The surface that the binder covers on this target, a VOC domain-containing protein from Cyanobacteriota, is made largely of loops, bordered by strands and a little helix. It offers exposed backbone, a cluster of tyrosines and several negatively charged glutamates.

Target sequence: MNFIRFEHINLACKNLNDSKKFYQTLFPEWYVRADGVYNGRHWMHLGNHQFYLALNDENEQERVHSAYENIGINHVGFIILDGDAMKKILEDAGIEYYTMSAPETKHRIYVNDPDGNEIELVEYNQDYALK

Starting minibinder: MTEKFIVELYEQSGDDSLTVTAEVTIKNGLATVEVLDVENTTDGDPTNDVKRMIQKLMKVLRALR

Co-folded model of the target and the binder:
């Protein structure tokens, strides 16, 4: 099997600092792996040892994609340990979210980042395994 | 202060329809939404259409802040 793991996603951001604040609110353990400036644009890798977001500051542009309405990425999913704690984090930070139910999950939470990317946060039931 | 509403979202395309029942909770100006029920007239999986409808609801609720 040649595949090892999913390593990163590259995102264009209206405001890189807003994106950093948002993702570190959801995932306080995430840290800046690297950052810099290339061709006048700030960039940052934000994540942990195994996964990161490659954030690129594109403050001159506007989003033209709408999830579920245009061809492209609809959402990005993350497994979390504690959906009740995540809901409290979101509510304390003033971040709106919606939820859906599924038999295999204890929590399935959806939130938009500052640029309108939908983030899915899933706590699976303890005996569940992806197959 | 906490307010709760049940909303029904409806979409029709030709003879096909999709109805989503959701509970909106507004607590200190913050809106959260829970999908309670989904009814559609087709055998297909409506999940992406439900999410599209909820995203539109979230935009409306945000605009009322």
């Amino acid at each position: 099997m040649n595949f090892i793991r999913f390593e990163h996603i590259n995102l264009a951001c209206k405001n890189l600092n807003d994106s950093k604040k948002f993702y570190q609110t959801l995932f306080p353990e995430w840290y800046v792996r690297a950052d810099g400036v290339y061709n006048g644009r700030h960039w940052m890798h934000l994540g942990n040892h195994q996964f990161y977001l490659a954030l690129n500051d594109e403050n001159e542009q506007e989003r033209v994609h709408s999830a579920y309405e245009n061809i492209g990425i609809n959402h990005v999913g993350f497994i979390i340990l504690d959906g009740d704690a995540m809901k409290k984090i979101l509510e304390d930070a003033g971040i709106e979210y919606y939820t859906m139910s599924a038999p295999e999950t204890k929590h399935r939470i959806y939130v938009n980042d500052p640029d309108g990317n939908e983030i899915e946060l899933v706590e699976y039931n303890q005996d569940y395994a992806l197959k | 202060m906490t307010e709760k509403f049940i909303v029904e979202l409806y979409e029709q395309s030709g003879d096909d329809s999709l109805t989503v029942t959701a509970e909106v909770t507004i607590k200190n100006g913050l809106a959260t939404v829970e999908v309670l029920d989904v009814e559609n007239t087709t055998d297909g999986d409506p999940t992406n259409d439900v999410k599209r409808m909820i995203q539109k609801l979230m935009k409306v609720l945000r605009a009322l802040r």

The binder lays its third strand along the target's Tyr97 to Thr99 and its helix across Tyr68 and Tyr98. Below, residues numbered up to 65 belong to the binder, and all higher numbers to the target. The structures and effects on binding are a prediction model's presumably reasonable guesses, and none has been measured. Each step modifies the current lead, the best design so far, and its replacements are kept only if the prediction improves.

## Step 1

Problem: Lys51 lies among Tyr68, Tyr98, Met100 and Tyr110 and forms a salt bridge with Glu120, while Lys56 grazes Glu69. What does Lys51→His/Lys56→Arg do?

Solution: The modelled interaction gets stronger, and both replacements are kept. His51 keeps those aromatic and nonpolar neighbours, gives up the salt bridge, and hydrogen-bonds to Tyr98 instead of Tyr110. Arg56 pairs with Glu69. Either the compact ring or the new charge pair could be responsible.

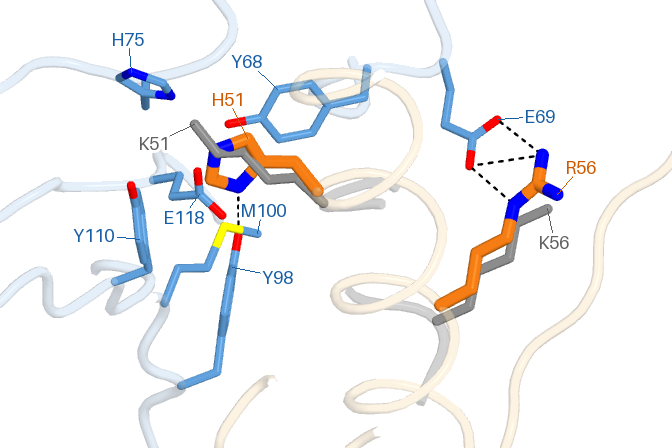
Lys51→His/Lys56→Arg near Tyr68, Glu69 and Tyr98, with old side chains gray, new ones orange and target residues blue. The close-ups each come from a single predicted structure, whose polar contacts are dashed; the text counts only contacts that most of the models share.

## Step 2

Problem: Leu30 rests against Glu91, Gly94, Ile95 and Glu96, Thr32 meets Tyr97, and Lys59 brushes Ser66. How does Leu30→Val/Thr32→Ser/Lys59→Pro fare?

Solution: It is predicted to be neutral. Val30 reaches only Gly94, Ser32 stays on Tyr97, and Pro59 makes no lasting contact. Arg65 loses its salt bridge to Glu96, but a new backbone hydrogen bond between Ala31 and Tyr97 may compensate.

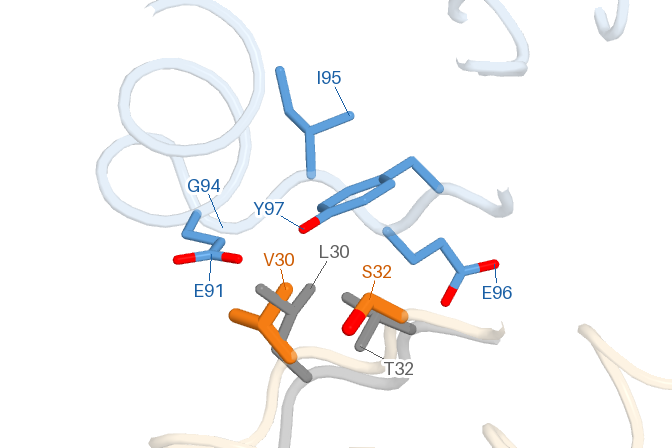
Leu30→Val/Thr32→Ser beside Glu91 and Gly94 through Tyr97.

## Step 3

Problem: His51 sits in the tyrosine cluster, and Gln55 touches Tyr68 and hydrogen-bonds to Asn112 and Glu118. What follows from His51→Ser/Gln55→Lys?

Solution: Predicted binding is about the same. Ser51 loses Met100 and Tyr110, while Lys55 keeps the bond to Asn112 and forms a salt bridge with Glu118. Loss and gain may cancel.

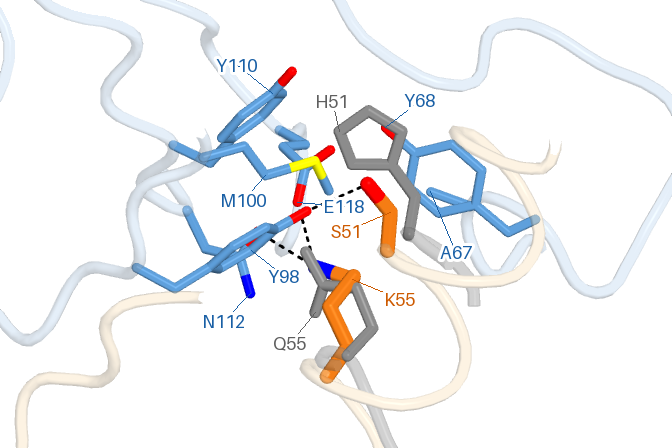
His51→Ser/Gln55→Lys with Met100, Tyr110, Asn112 and Glu118.

## Step 4

Problem: Val33 pairs its backbone with Tyr97 and Thr99 and, like Ile54, touches Tyr98. Arg65 forms a salt bridge with Glu96. What about Val33→Asn/Ile54→Val/Arg65→Met?

Solution: This design is predicted to bind worse. Asn33 and Val54 preserve the contacts, but Met65 lets go of Glu96. The lost charge pair may matter, as may poorer nonpolar cover for Tyr98.

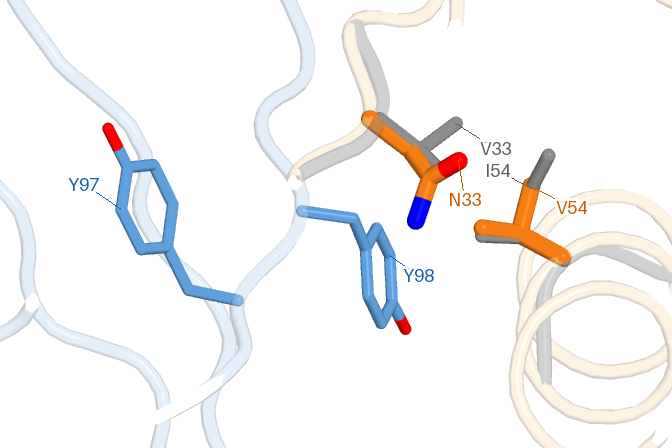
Val33→Asn/Ile54→Val next to Tyr97 and Tyr98.

## Step 5

Problem: Ile54 leans on Tyr98, and Met58 lies over Glu96 and Tyr97. Where does Ile54→Val/Met58→Trp land?

Solution: It comes out behind in the prediction. Val54 still meets Tyr98, and Trp58 adds Tyr98, Val111 and Asn112 to methionine's neighbours. The broader contact does not explain the decline, though a rigid ring may fit less comfortably than a flexible chain.

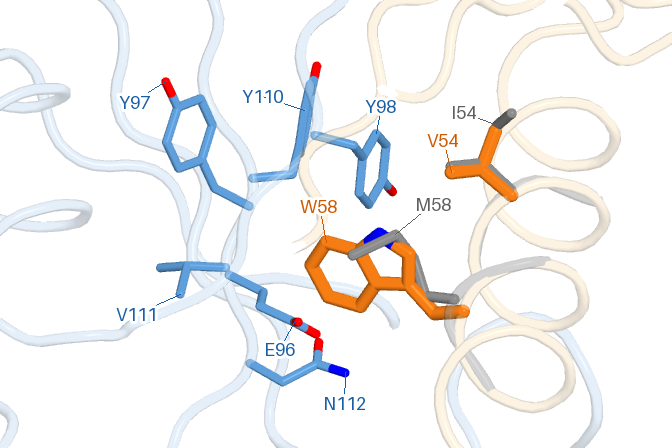
Ile54→Val/Met58→Trp against Glu96, Tyr97, Tyr98 and Asn112.

## Step 6

Problem: Glu34 and Lys59 only skim Thr99 and Ser66, respectively, whereas Arg62 has a salt bridge to Glu96. What is the effect of Glu34→Ala/Lys59→Leu/Arg62→His?

Solution: The modelled interaction hardly changes. Ala34 remains marginal, Leu59 has no stable partner, and His62 hydrogen-bonds to Glu96. Arg65 now also lies against that glutamate, perhaps making the charge at 62 dispensable.

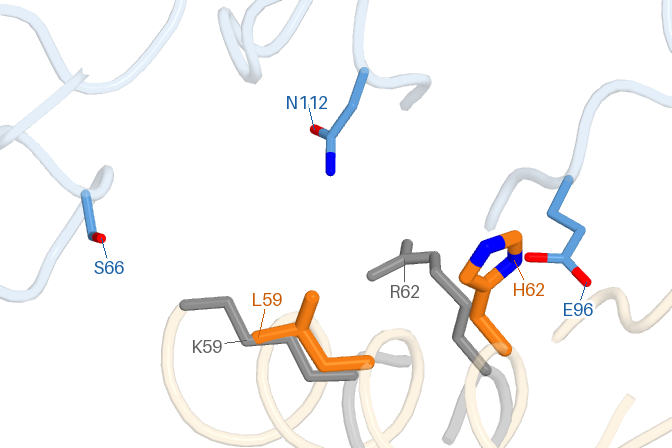
Lys59→Leu/Arg62→His with Ser66, Glu96 and Asn112.

## Step 7

Problem: Leu30 covers the patch around Gly94, Thr32 contacts Tyr97, and Arg62 pairs with Glu96. How does Leu30→Val/Thr32→Ser/Arg62→Lys compare?

Solution: The prediction puts it level with the current lead. Val30 retains Gly94 and Glu96, Ser32 retains Tyr97, and Lys62 scarcely reaches Glu96. A new hydrogen bond from Ala31's backbone to Glu96 may offset the losses.

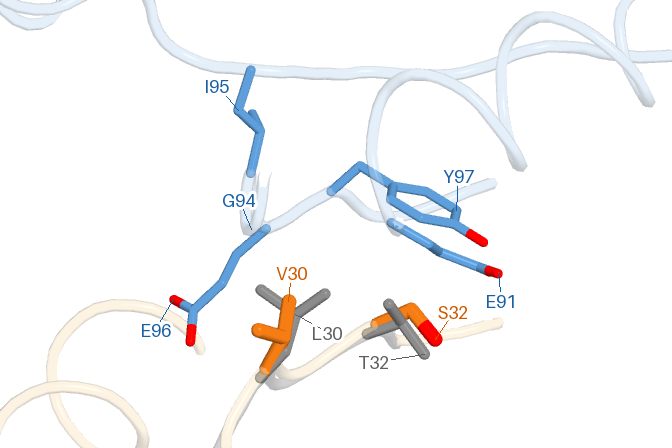
Leu30→Val/Thr32→Ser near Gly94, Glu96 and Tyr97.

## Step 8

Problem: Ala31 is at the fringe of Glu96 and Tyr97, Asn48 touches Tyr68, and Arg56 pairs with Glu69. What happens with Ala31→Pro/Asn48→Arg/Arg56→Val?

Solution: Together they are predicted to be neutral. Pro31 settles against Glu96, Arg48 stays on Tyr68, and Val56 loses Glu69. That salt bridge therefore seems either minor or readily compensated.

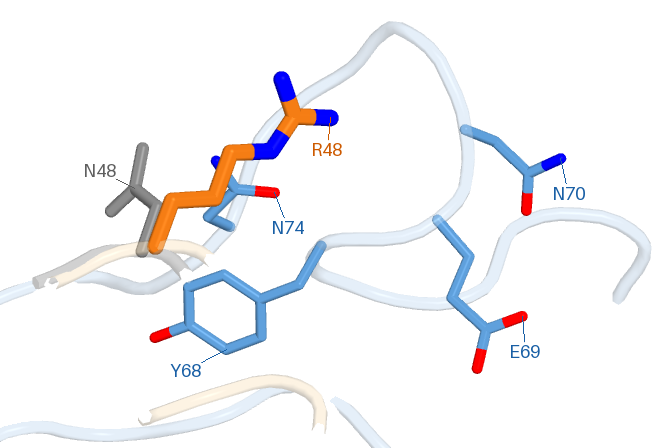
Asn48→Arg near Tyr68, Glu69 and Asn74.

## Step 9

Problem: Gln55 touches Tyr68 and hydrogen-bonds to Asn112 and Glu118, while Met1 and Val60 have no regular target partner. What does Met1→Gly/Gln55→Arg/Val60→Ala bring?

Solution: Predicted binding is stronger, and this becomes the current lead. Arg55 keeps glutamine's partners, adds Tyr98 and forms a salt bridge with Glu118. Hydrogen bonds also appear from His51 to Tyr68 and from Ala31 to Glu96. Arginine suits an aromatic, acidic site and is the likeliest contributor, since Gly1 and Ala60 remain off the interface, but its effect is not isolated.

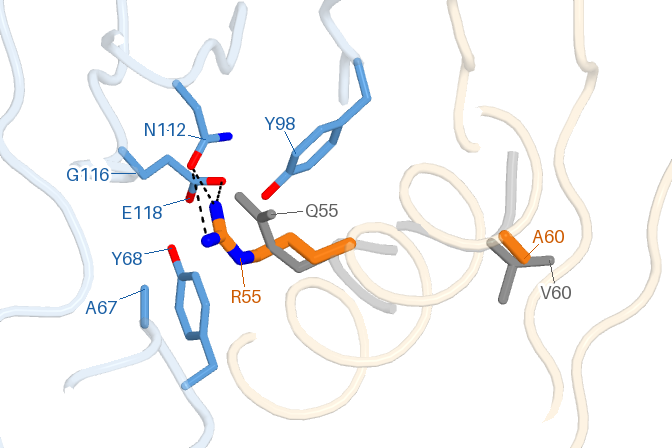
Gln55→Arg/Val60→Ala with Tyr68, Tyr98, Asn112 and Glu118.

## Step 10

Problem: Val33 pairs with the target's backbone, His51 hydrogen-bonds to Tyr68 and Tyr98, and Arg55 spans Tyr98 and Glu118. How does Val33→Ile/His51→Glu/Arg55→Lys turn out?

Solution: The modelled interaction gets weaker. Ile33 maintains the pairing, and Lys55 keeps the salt bridge but leaves Tyr98. Glu51 brings a negative charge close to Glu120, making repulsion a plausible cause.

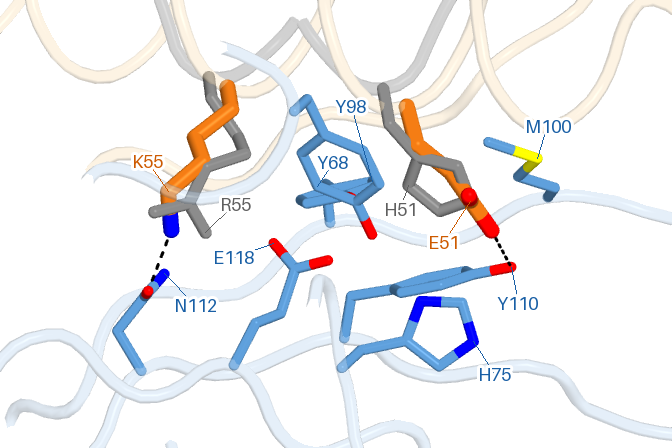
His51→Glu/Arg55→Lys among Tyr68, Tyr98, Tyr110 and Glu118.

## Step 11

Problem: Leu30 occupies the Gly94 patch, Ile54 meets Tyr98, and Arg55 engages Tyr68, Tyr98, Asn112 and Glu118. What comes of Leu30→Lys/Ile54→Val/Arg55→Leu?

Solution: Predicted binding is essentially unchanged. Lys30 touches Gly94 and Glu96, Val54 holds Tyr98, and Leu55 keeps only the tyrosines. Nonpolar contact with those rings may stand in for arginine's polar bonds.

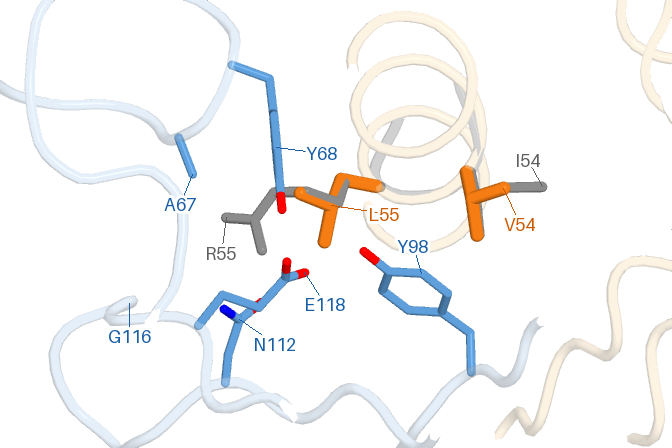
Ile54→Val/Arg55→Leu beside Tyr68, Tyr98 and Glu118.

## Step 12

Problem: Leu30 reaches from Glu91 to Glu96, His51 nestles among the tyrosines, and Arg65 pairs with Glu96. What should we expect of Leu30→Gln/His51→Tyr/Arg65→Met?

Solution: The design is predicted to bind far worse. Gln30 touches Gly94 and bonds to Ile95's backbone, and Met65 abandons Glu96. Tyr51 reaches His75 and hydrogen-bonds to Tyr110 in place of Tyr68 and Tyr98. An oversized ring may compound the lost salt bridge.

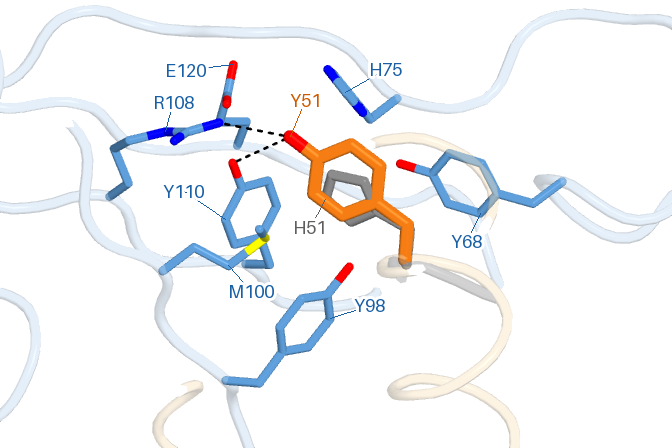
His51→Tyr amid Tyr68, His75, Tyr98 and Tyr110.

## Step 13

Problem: Leu30 and Arg62 both contact Glu96, the latter through a salt bridge, and Val33 pairs with Tyr97 and Thr99. What does Leu30→Asp/Val33→Leu/Arg62→Asn do?

Solution: Predicted binding is much weaker. Leu33 preserves the pairing and Asn62 hydrogen-bonds to Glu96, but Met58 slips off that glutamate and Asp30 sits near it. Adding a negative charge while removing a positive one probably suits this acidic patch poorly.

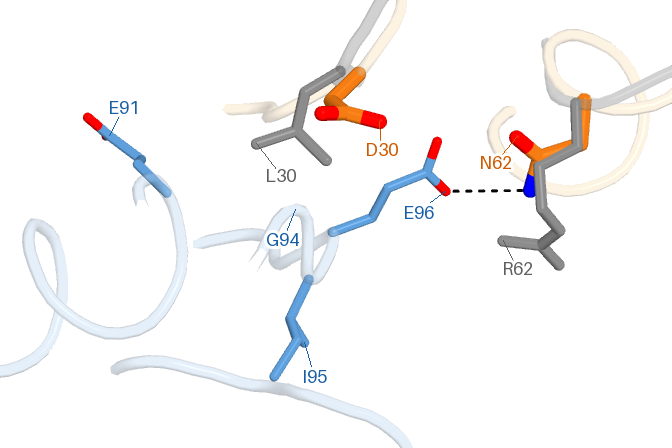
Leu30→Asp/Arg62→Asn near Glu91, Gly94 and Glu96.

## Step 14

Problem: Leu30 lies over the Gly94 patch. Arg52 runs along Tyr68 and Glu69, hydrogen-bonding to Tyr68's backbone. How does Leu30→Tyr/Arg52→Ile fare?

Solution: The pair is predicted to be deleterious. Tyr30 misses Glu91 and Ile95, and Ile52 keeps its neighbours but has no side-chain donor for the hydrogen bond. Either loss could contribute.

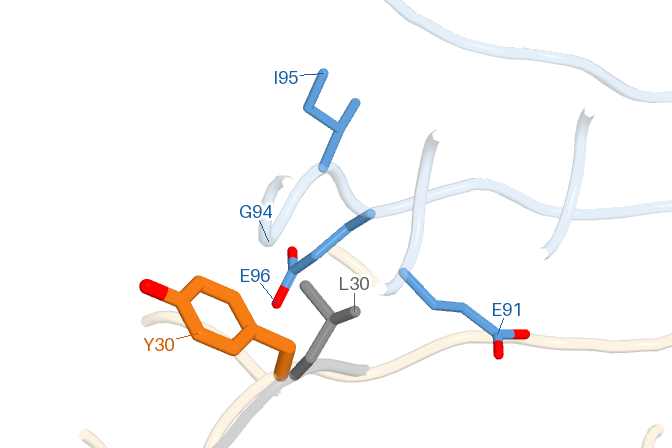
Leu30→Tyr with Glu91, Gly94, Ile95 and Glu96.

## Step 15

Problem: Ala31 bonds to Glu96 through its backbone, and Glu34 just brushes Thr99. What is the result of Ala31→Lys/Glu34→Lys?

Solution: The modelled interaction stays about as strong. Lys31 makes the same backbone bond, and Lys34 remains peripheral. Neither finds a salt bridge, which suggests that positive charge offers little without a partner.

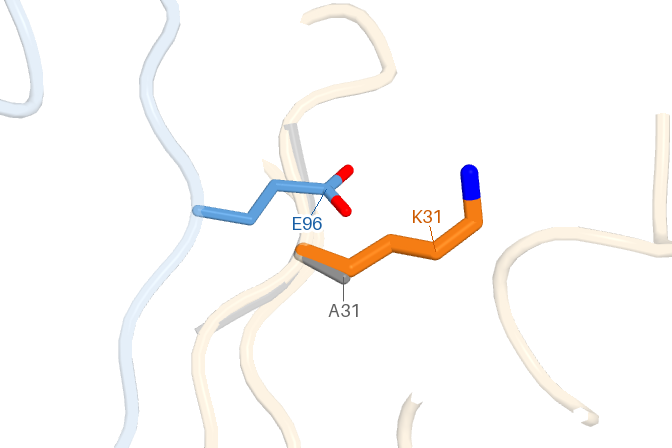
Ala31→Lys beside Glu96.

## Step 16

Problem: Leu30, Met58 and Arg65 all converge on Glu96, with Met58 also touching Tyr97. Where does Leu30→Ile/Met58→Ser/Arg65→Tyr finish?

Solution: In the prediction it comes out behind. Ile30 keeps Gly94 and Glu96, but Ser58 hardly reaches the target, Tyr65 disengages, and Ala31's hydrogen bond disappears. Thinner contact around Glu96 is a likely reason.

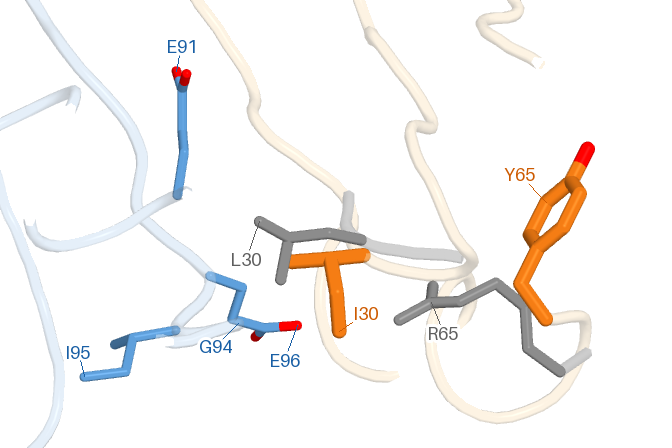
Leu30→Ile/Arg65→Tyr around Gly94, Ile95 and Glu96.

## Step 17

Problem: Leu30 touches Glu91 and Gly94 through Glu96, Val33 pairs with the target's backbone, and Met58 covers Glu96 and Tyr97. What about Leu30→Trp/Val33→Ser/Met58→Ile?

Solution: The modelled interaction gets far weaker. Trp30 loses Ile95, Ile58 shifts to Tyr98, and Ser33 retains the pairing. These modest changes do not explain so large a drop, although serine may support the strand less well than valine.

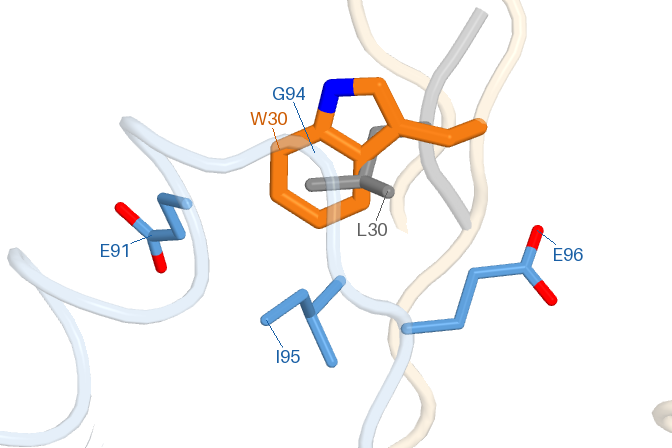
Leu30→Trp against Glu91, Gly94, Ile95 and Glu96.

## Step 18

Problem: Leu18 and Gly44 make no consistent target contact, while Arg62 lies against Glu96 in a salt bridge. What follows from Leu18→Val/Gly44→Lys/Arg62→Lys?

Solution: The set is predicted to be beneficial and is kept. None of the new residues holds a contact with the target, so the interface offers no explanation. An effect on the binder's own fold is possible.

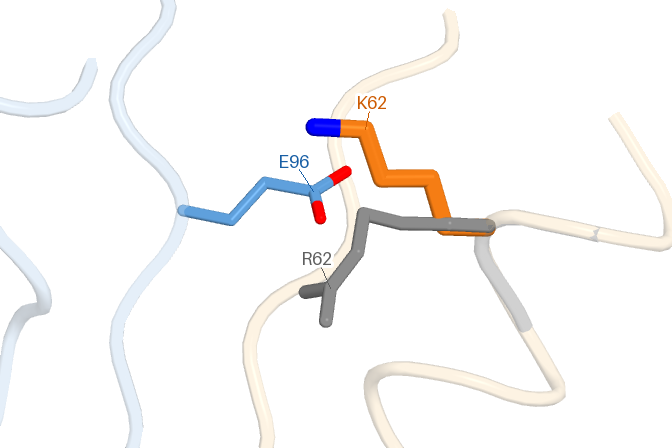
Arg62→Lys near Glu96.

## What the target wants

The best design combines steps 1, 9 and 18. It is predicted to bind far better than the start, with a confidently modelled interface.

Final sequence: GTEKFIVELYEQSGDDSVTVTAEVTIKNGLATVEVLDVENTTDKDPTNDVHRMIRRLMKALKALR

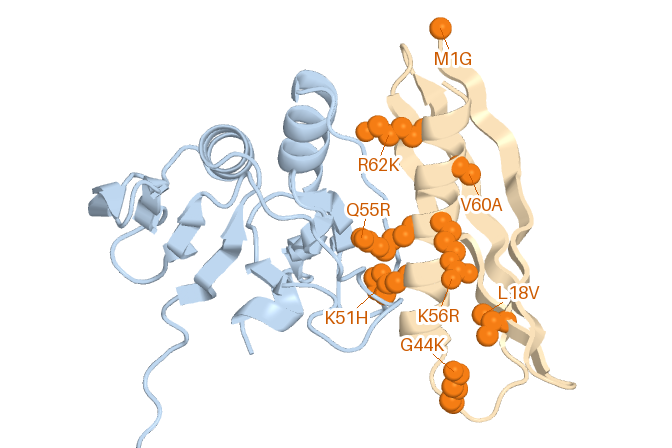
The final complex, with the target pale blue, the binder pale orange and side chains that differ from the start as orange spheres.

Because replacements always come in groups, preferences at single positions are inferences. The predictions favor a strand that pairs with the target's Tyr97 and Thr99 through Val33 and Val35. Every design replacing Val33 falls behind, even with the pairing intact. Leucine at 30 covers its patch most fully. Valine and lysine are tolerated there, whereas designs with aspartate, glutamine, isoleucine, tyrosine or tryptophan do worse.

On the helix, the predictions favor a compact, hydrogen-bonding histidine at 51, a nonpolar residue at 54, and arginine or leucine at 55 against Tyr68 and Tyr98. They also favor keeping Arg52 by Tyr68's backbone, and flexible Met58 and positive Arg65 by Glu96, while the salt bridges from 56 and 62 appear dispensable. They argue against large rings at 51 and 58, and against acidic side chains at 30 and 51, which face the target's Glu96 and Glu120.